The target is ribonuclease H from bacteria, possibly one domain of it, and the binder is a nanobody; residues are numbered sequentially along each chain.

Target sequence: MRKQVEIFTDGSCLGNPGPGGYGAILRYQQHEKSFSGGYRLTTNNRMELMAAIVSLEALKEPCDIVISTDSQYVRQGITQWIHNWKKRGWKTADKKPVKNVDLWQRLDSALSHHQIRWEWVKGHAGHPENERCDELARAAAGNPTQDDVGYKPE

Starting nanobody, the first running best: EVQLVESGGGLVQPGGSLRLSCTTSTSILNFVYVGWYRQAPGKQRELVASISRRGRTSYADSMKGRFTISRDNARNTVFLEMNNLTTEDTAVYYCNAVMIGGGGLVDEYWGQGTQVTVSS

Predicted starting complex, target first:
């Protein structure tokens, strides 16, 4: 039987673009592991993607996973856009690369070995784990130690 | 070495109140957040309440209006005030604290827990 795992995520960005960070919590039974990372120049959407990516990549075996996020960008990508992106070789109809394609490809790969259910959360009220993720993301954004090498300013 | 020590647990009648304390061996402002988990027999550990370094509080929905988290920075102590307790609140309550350490790694700390028993 596959392990049943909960993942909670949030991203934050000061200025957007600007300093940003992600926070995530991975829970299996009574075990929790928290993840955080801060980037000197990035966007909120990239940090929302990173929170999911990092937590999924930490898993060493296929799992049954519930992922919670309040990101409409992630929601639209997962539910509306990703199928066509994969069919078209990760290009838009104008044959330009999909925005944030580096992270979307990484997320797609990280998802592929698991059975995923997304929980689309409106804000953090009543969701203390996502509130903790928000605090981790904000703390990381306030003292960033990394560069988001895939971010290309517009 | 960071240490967390819980106190204030015990036996209480239904409808009663208890105040839990978690004292830390370092400034509580070093943590991104400090909070309380609980674990009842045969159940998964669950987050009850948190207070962040910024003072932001959050609560699980099942605790709505009954529990209050607060802190005293001068005494390096975080409190959980629990009111209108029921037998469903019987559990071991654990203090938890999280900080971002050197290199951006997350460090997590746990206390040993304090027993709360609600029974007539």
């Amino acid at each position: 039987m596959r392990k049943q795992v909960e993942i909670f995520t949030d991203g934050s960005c000061l200025g957007n673009p600007g300093p940003g960070g992600y926070g995530a919590i991975l829970r299996y039974q009574q075990h929790e592991k928290s993840f955080s990372g801060g980037y000197r120049l990035t966007t909120n959407n990239r940090m929302e993607l990173m929170a999911a990516i990092v937590s999924l990549e930490a898993l060493k075996e296929p799992c049954d996973i519930v992922i919670s996020t309040d990101s409409q960008y992630v929601r639209q990508g997962i539910t509306q856009w990703i199928h066509n992106w994969k069919k078209r070789g990760w290009k838009t109809a104008d044959k330009k690369p999909v925005k944030n394609v580096d992270l979307w490809q990484r997320l797609d790969s990280a998802l592929s070995h698991h059975q995923i259910r997304w929980e689309w959360v409106k804000g953090h009220a009543g969701h203390p784990e996502n509130e903790r993720c928000d605090e981790l993301a904000r703390a990381a954004a306030g003292n960033p130690t990394q560069d988001d090498v895939g971010y290309k300013p517009e | 070495e960071v240490q967390l020590v819980e106190s204030g647990g015990g036996l209480v009648q239904p409808g009663g109140s208890l105040r839990l304390s978690c004292t830390t061996s370092t400034s509580i402002l070093n943590f991104v957040y400090v909070g309380w988990y609980r674990q009842a027999p045969g159940k998964q550990r669950e987050l009850v309440a948190s207070i962040s370094r910024r003072g932001r509080t959050s609560y699980a929905d099942s605790m709505k209006g009954r529990f209050t988290i607060s802190r005293d920075n001068a005494r390096n102590t975080v409190f959980l005030e629990m009111n209108n307790l029921t037998t469903e609140d019987t559990a071991v309550y654990y203090c938890n604290a999280v900080m971002i350490g050197g290199g951006g790694l997350v460090d997590e700390y746990w206390g040993q827990g304090t027993q709360v028993t609600v029974s007539s």

Structures and outcomes alike were computed here, and no binding was measured.

The first variant carried two replacements, Y33→F in CDR1 and E108→S in CDR3. Y33 had packed against the target's R132 and L136. E108 had sat close to the target's E32, a like charge, while its side chain hydrogen-bonded to both the backbone and the side chain of S34. The variant was inferior to the starting design by the score, so the start remained the running best. F33 kept the packing on R132 and L136, but S108 made no steady contact. Elsewhere, the binder's L47 lost its packing on E129 and R56 lost a salt bridge with E131. That lost charge pairing may have contributed, though the contacts cannot divide the blame between the two replacements.

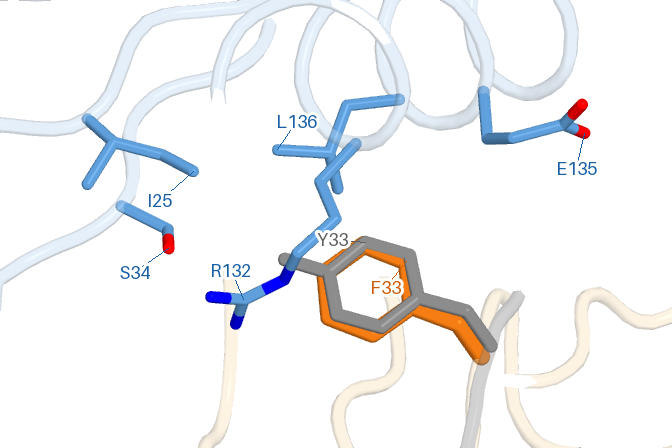
Y33→F near the target's R132 and L136, with the old side chain in gray, the new one in orange and the target's residues in blue. The close-ups each come from a single predicted structure, whose polar contacts are dashed; the text follows the consensus of the predictions, so the two can differ.

Next, Y33→F was combined with S58→V in CDR2, again on the starting design. Y33 packed on R132 and L136, and S58 lay against the target's E131. The predicted loss was large, and the running best did not change. The model could not place this variant dependably, so its contacts cannot be read. One possible reason is that valine, being nonpolar, suits the surroundings of a charged glutamate less well than serine does.

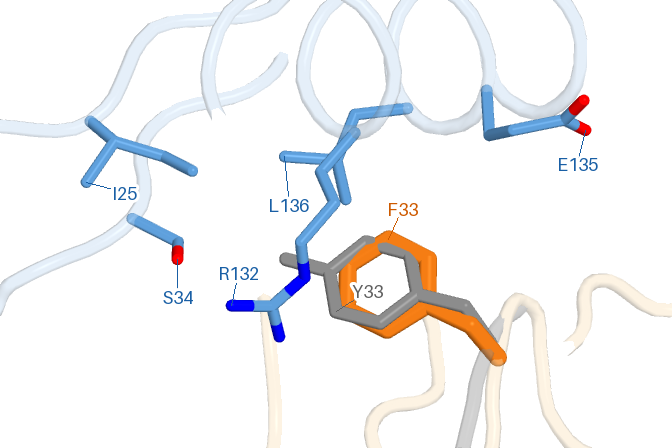
Y33→F in the second variant, with the target's I25, R132 and L136 among the residues drawn.

The third variant made three replacements: S50→D and R56→H in CDR2, and I100→R in CDR3. S50 had hydrogen-bonded to the target's R132 and packed on it. R56 had formed salt bridges with E131, D134 and E135, despite a like charge nearby at R138. I100 had packed on A139 and A140. Predicted binding was far weaker, and the start stayed in place. No trustworthy arrangement emerged for any of the new side chains. Histidine usually carries less positive charge than arginine, which may have cost something opposite three acids, but the three replacements were not separated.

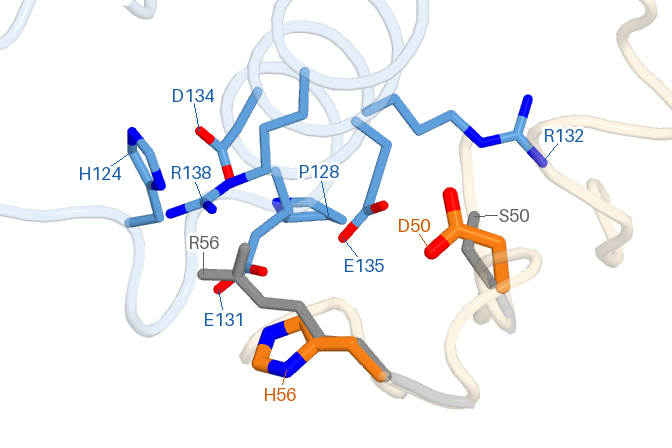
R56→H and S50→D laid onto the earlier pose, near the target's E131, R132, D134 and E135.

Y33→T and S50→R came together in the following variant. The tyrosine's packing on R132 and L136 was at stake, as was the serine's hydrogen bond to R132. This pair was predicted to diminish binding greatly, leaving the running best as it was. The interface was again modelled without confidence. An arginine at 50 would bring a positive charge toward the target's own R132, and that repulsion is a likely part of the problem.

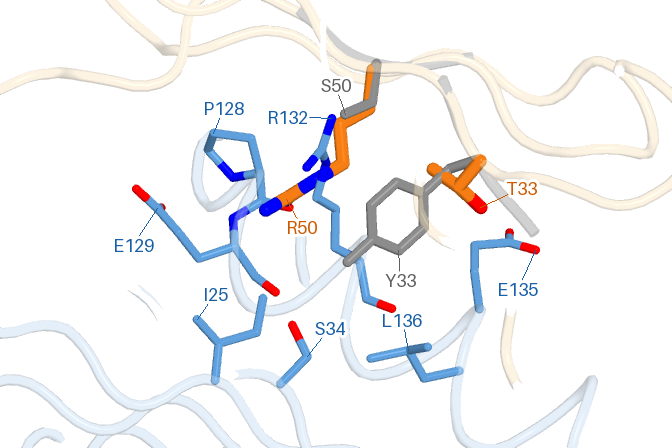
Y33→T and S50→R laid onto the earlier pose, near the target's R132 and L136.

Another variant paired Y33→L with R53→W in CDR2. Y33 held the same packing on R132 and L136, whereas R53 made only slight contact with the target's A139. By the score the variant was far inferior, and it was set aside. Its pose was too uncertain to supply new contacts. Leucine is greasy like tyrosine's ring but lacks its aromaticity and hydroxyl, which may matter beside R132; the tryptophan's share is unknown.

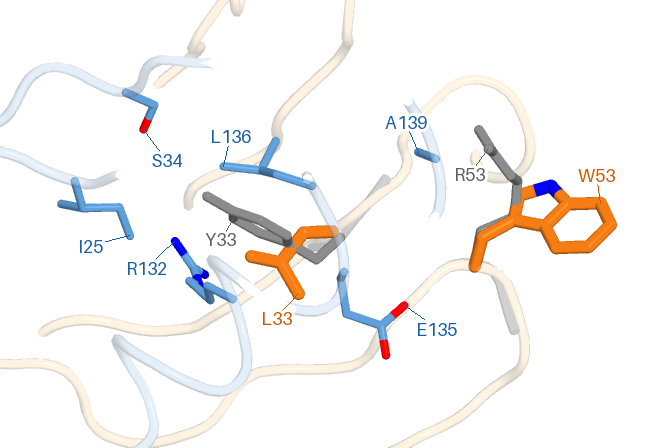
Y33→L and R53→W laid onto the earlier pose, near the target's R132, L136 and A139.

Then came Y33→V with R56→Q. Y33 packed on R132 and L136, and R56 made its salt bridges with E131, D134 and E135. The replacements were expected to reduce affinity severely, so the start was kept once more. The model gave no reliable position for either new residue. Glutamine is polar but uncharged, so it could not replace arginine's salt bridges to the acids, a plausible source of at least some of the loss.

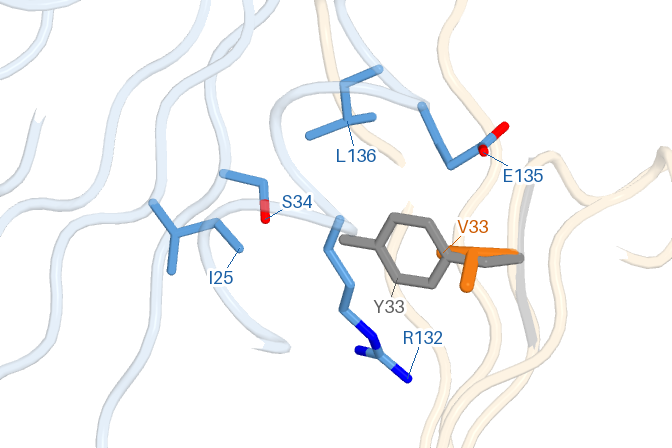
Y33→V laid onto the earlier pose, with the target's I25, R132 and L136 among the residues drawn.

The next variant joined I28→V in CDR1, S58→A in CDR2 and E108→H in CDR3. I28 had no steady contact with the target, S58 packed on E131, and E108 had its hydrogen bonds to S34 and its like-charged neighbor E32. Predicted binding was much weaker, and nothing was carried forward. V28 still touched nothing steadily, A58 packed on P128 instead of E131, and H108 kept a hydrogen bond to S34. The binder also lost Y37's packing on E32, L47's packing on E129 and R56's salt bridge with E131. Alanine's lack of a polar group beside E131 may have played a part.

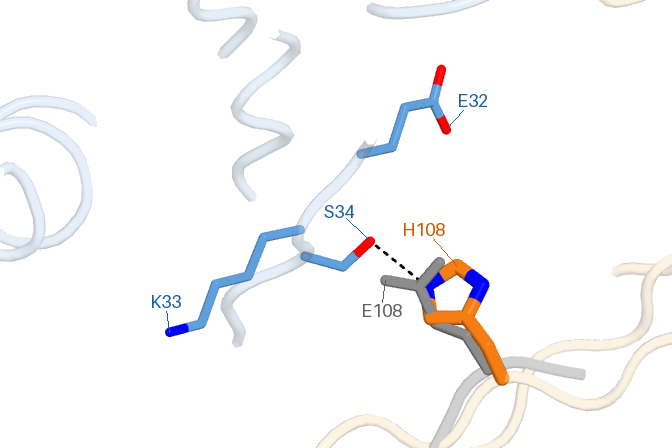
E108→H near the target's E32, K33 and S34.

I28→V returned with E108→S, both placed on the starting design. As before, I28 had no steady partner, while E108 hydrogen-bonded to S34 near the like charge of E32. This variant was superior by the score and became the new running best. Neither V28 nor S108 made a steady contact of its own. Elsewhere in the binder, Q44 gained packing on Q30, S58 a hydrogen bond to E131, and I100 packing on S36; Y37 lost packing on E32, and L47 lost its packing on P128 and E129. Removing a negative charge from beside E32 may have helped enough to offset the lost bonds to S34, although I28→V was not tested apart from it.

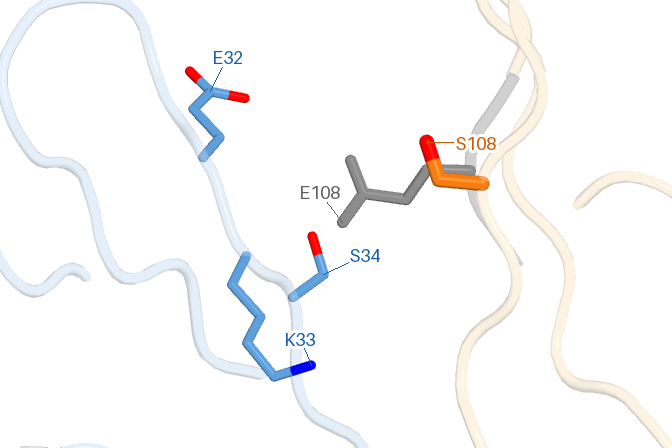
E108→S near the target's E32, K33 and S34.

On this new running best, a variant combined R56→G, L105→G in CDR3 and S108→E. R56 now hydrogen-bonded through its side chain to the backbone of E131, packed on that residue, and formed salt bridges with D134 and E135. L105 and S108 had no steady contacts. The result was a large predicted loss, and the running best stood. G56 touched nothing steadily and G105 only grazed S36. E108 regained its hydrogen bonds to S34, but Q44 lost Q30, and I100 lost S36 and A139. Glycine has no charge to offer the acids, the simplest likely contribution to the loss.

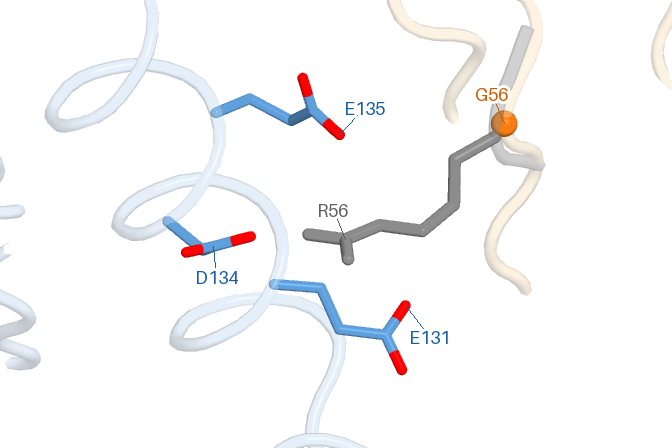
R56→G near the target's E131, D134 and E135.

The variant after that brought N30→R in CDR1, R54→S in CDR2 and V106→A in CDR3. N30 had no steady contact. R54 formed salt bridges with D134 and E135 and packed on R138 despite the like charge, and V106 packed on S34, F35 and S36. Binding was predicted to be far weaker, so all three were dropped. R30 found no steady partner, S54 had only slight contact with E135, and A106 kept packing on S34 alone, with a backbone-to-backbone hydrogen bond there. G104 gained a similar bond with S36 and L105 packed on F35, while I100 lost S36. The uncharged serine could not keep the arginine's salt bridges, which may explain part of the drop.

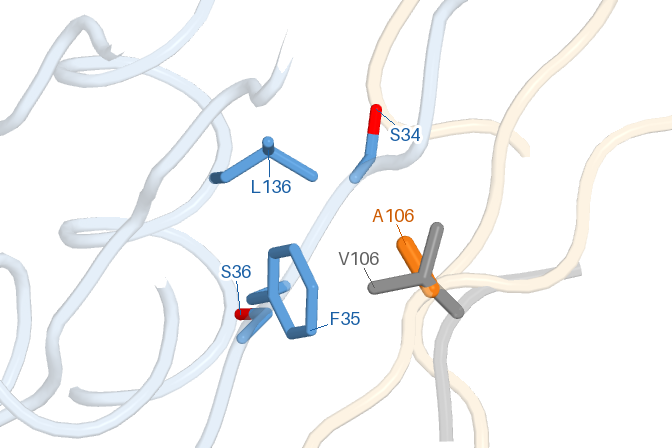
V106→A near the target's S34, F35 and S36.

Y33→W, Y59→M and V106→L were tried together next. Y33 packed on R132 and L136, Y59 in CDR2 made slight contact with P128, and V106 lay along S34, F35 and S36. The score fell far below that of the running best, which was retained. No dependable pose was obtained, so the new contacts are unknown. Tryptophan and leucine are larger than the residues they replaced, and crowding is one possible cause.

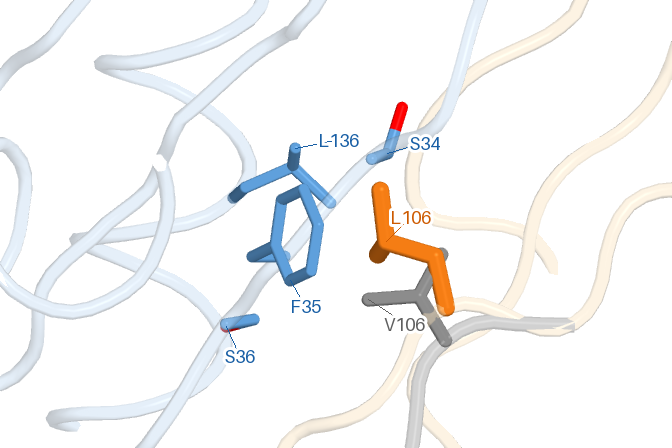
V106→L laid onto the earlier pose, near the target's S34, F35 and S36.

Three replacements within CDR3 followed: V98→A, G102→S and L105→G. V98 had only slight contact with the target's L136, and the other two had none that was steady. The variant was predicted to boost binding and became the running best. None of the three new residues made a steady contact either. Instead, Y37 gained a hydrogen bond to R27 and L47 regained P128 and E129, while Q44 lost Q30, R54 its salt bridge with D134, and S58 its hydrogen bond to E131. The smaller side chains at 98 and 105 may have let the loop settle differently, but the contacts do not show this directly.

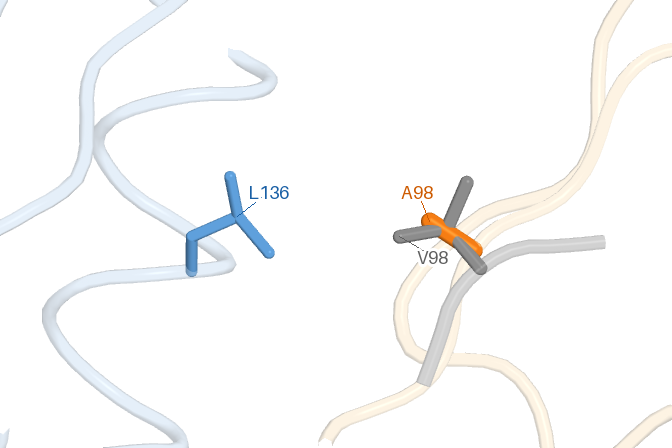
V98→A near the target's L136.

On that design, I100→G was joined by G104→A, also in CDR3. I100 packed on A139, and G104 had slight contact with S36. Affinity was expected to be enhanced, and this variant became the running best. G100 hydrogen-bonded through its backbone to S34, and A104 lightly touched K33, F35 and A58. Y37 gained packing on R27, N96 a hydrogen bond to E32, and G101 a backbone hydrogen bond to S36. In exchange, R54 lost packing on R138, and V106 lost packing on S34 and F35. Removing the bulky isoleucine may have let the loop's backbone reach the polar serines.

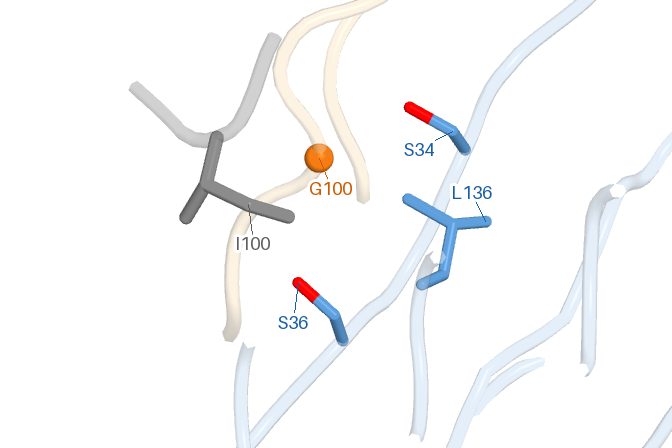
I100→G, with the old binder laid onto the new pose, near the target's S34, S36 and L136.

The next variant set alanine at two positions, S50→A and G100→A. S50 hydrogen-bonded to and packed on R132, and G100 made its backbone hydrogen bond to S34. A large predicted loss followed, and the running best was unchanged. Neither alanine had a steady contact, and the whole pose shifted. V32 gained A139, Y37 a hydrogen bond to R132, and Q44 packing on Q29, but Y37 gave up its hydrogen bond to R27 and its packing on R27 and E32. Alanine's side chain cannot form a hydrogen bond to R132, a likely handicap at position 50.

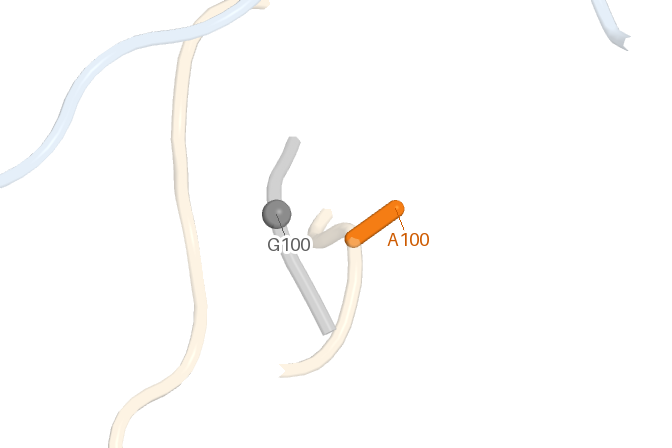
G100→A, with the old binder laid onto the new pose and no target residue close enough to be drawn.

G35→S in CDR1, S58→W and Y59→F made up the following variant. G35 had slight contact with R132, S58 packed on P128 and E131, and Y59 lightly touched G126 and P128. Predicted binding was weaker, a plain loss rather than a large one, and the running best was kept. S35 still only brushed R132, W58 held P128 but not E131, and F59 had no steady contact. Y37 gained a hydrogen bond to R132 but lost its contacts with R27 and its packing on E32. A large, mostly nonpolar tryptophan may suit P128 but not the charged E131 beside it.

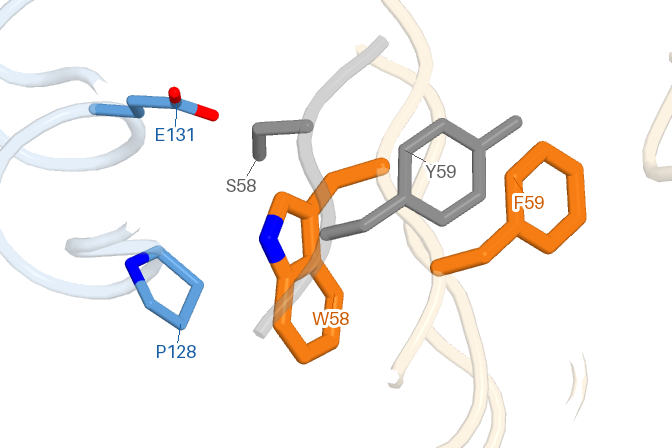
S58→W and Y59→F near the target's P128 and E131.

Y33→W was then paired with R53→K. Y33 now packed on I25 as well as R132 and L136, and R53 made slight contact with A139. The variant proved far inferior by the score and was not carried forward. W33 kept all three packing partners, while K53 had no steady contact. Y37 gained a hydrogen bond to R132, and R54 and R56 packed on E135, but R56 lost its salt bridge with E131. The surviving contacts do not account for so large a drop, though tryptophan's extra bulk may be a poor fit.

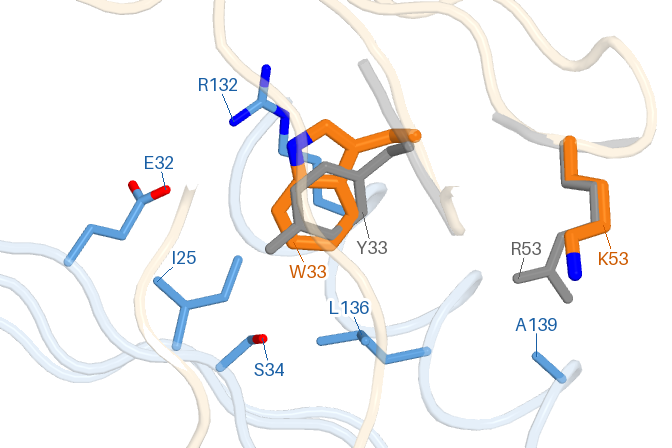
Y33→W and R53→K near the target's I25, R132, L136 and A139.

Two CDR2 replacements came next, S50→G and Y59→D. S50 supplied the hydrogen bond and packing on R132, and Y59 had slight contact with G126 and P128. Binding was predicted to be much weaker, so the running best remained. The model did not settle on a credible interface. Glycine has no side chain with which to bond R132, which may have hurt; the part played by D59 is unresolved.

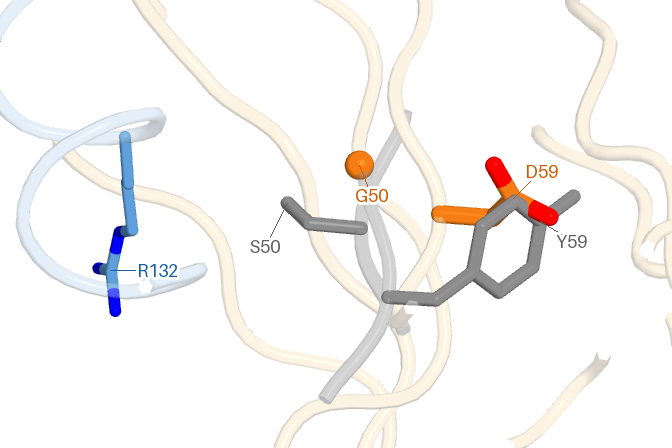
S50→G and Y59→D near the target's R132.

The last variant paired G105→Y with S108→K in CDR3. G105 had slight contact with K33, S34 and F35. S108 packed on E32 and hydrogen-bonded to it through both backbone and side chain. These replacements were expected to reduce affinity greatly, and they were discarded. Their contacts could not be modelled with confidence. Charge alone would favor lysine near E32, so the added bulk of the two side chains is a likelier suspect.

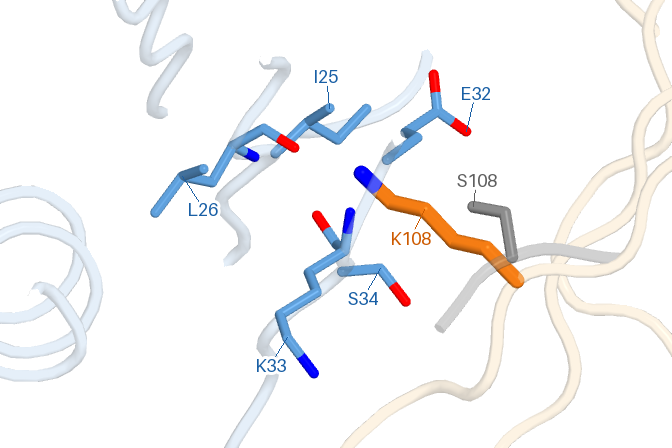
S108→K laid onto the earlier pose, near the target's E32, K33 and S34.

The overall best was therefore the variant that added I100→G and G104→A to the earlier I28→V, E108→S, V98→A, G102→S and L105→G. Its predicted binding was far stronger than that of the starting design.

Final sequence: EVQLVESGGGLVQPGGSLRLSCTTSTSVLNFVYVGWYRQAPGKQRELVASISRRGRTSYADSMKGRFTISRDNARNTVFLEMNNLTTEDTAVYYCNAAMGGSGAGVDSYWGQGTQVTVSS

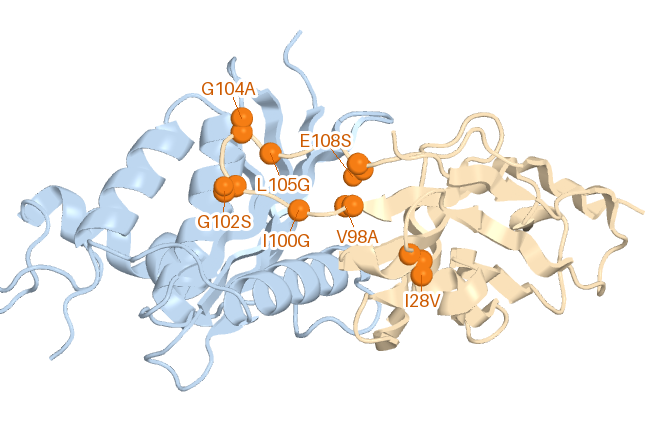
The whole final complex, with the target in pale blue, the binder in pale orange and the side chains that differ from the start as orange spheres.

For this target, the predictions favor a binder that meets two kinds of surface. The first is the helical surface around E131, R132, D134, E135 and L136. Opposite its acids, they favor arginine at binder positions 54 and 56: serine at 54 and histidine, glutamine or glycine at 56 all came with large predicted losses. Position 50 appears to need a small side chain that can hydrogen-bond to R132, since aspartate, arginine, alanine and glycine all fared worse than serine. At 58, beside P128 and E131, serine outscored valine, alanine and tryptophan. Tyrosine at 33, packed on I25, R132 and L136, was never replaced without a loss, whether by phenylalanine, threonine, leucine, valine or tryptophan. Each of these replacements had company, so the pattern is suggestive rather than proven.

The second surface is the strand from E32 to S36, where CDR3 works largely through its backbone. Here the predictions favor small residues: glycine at 100 and 105, serine at 102 and 108, and alanine at 98 and 104. Even small changes can matter, since alanine at 100 lost alongside S50→A. Serine at 108 avoids glutamate's like charge near E32, but it succeeded only in the company of I28→V and not with Y33→F. Valine at 106 was best left alone, as both alanine and leucine came with losses. Y37, L47, S52 and N96 also contact the target in the final model, but they were never varied, so their importance remains untested.

What to avoid, then, is losing positive charge opposite the acids, placing another positive charge against R132, and adding bulk to CDR3 where it lies along the strand.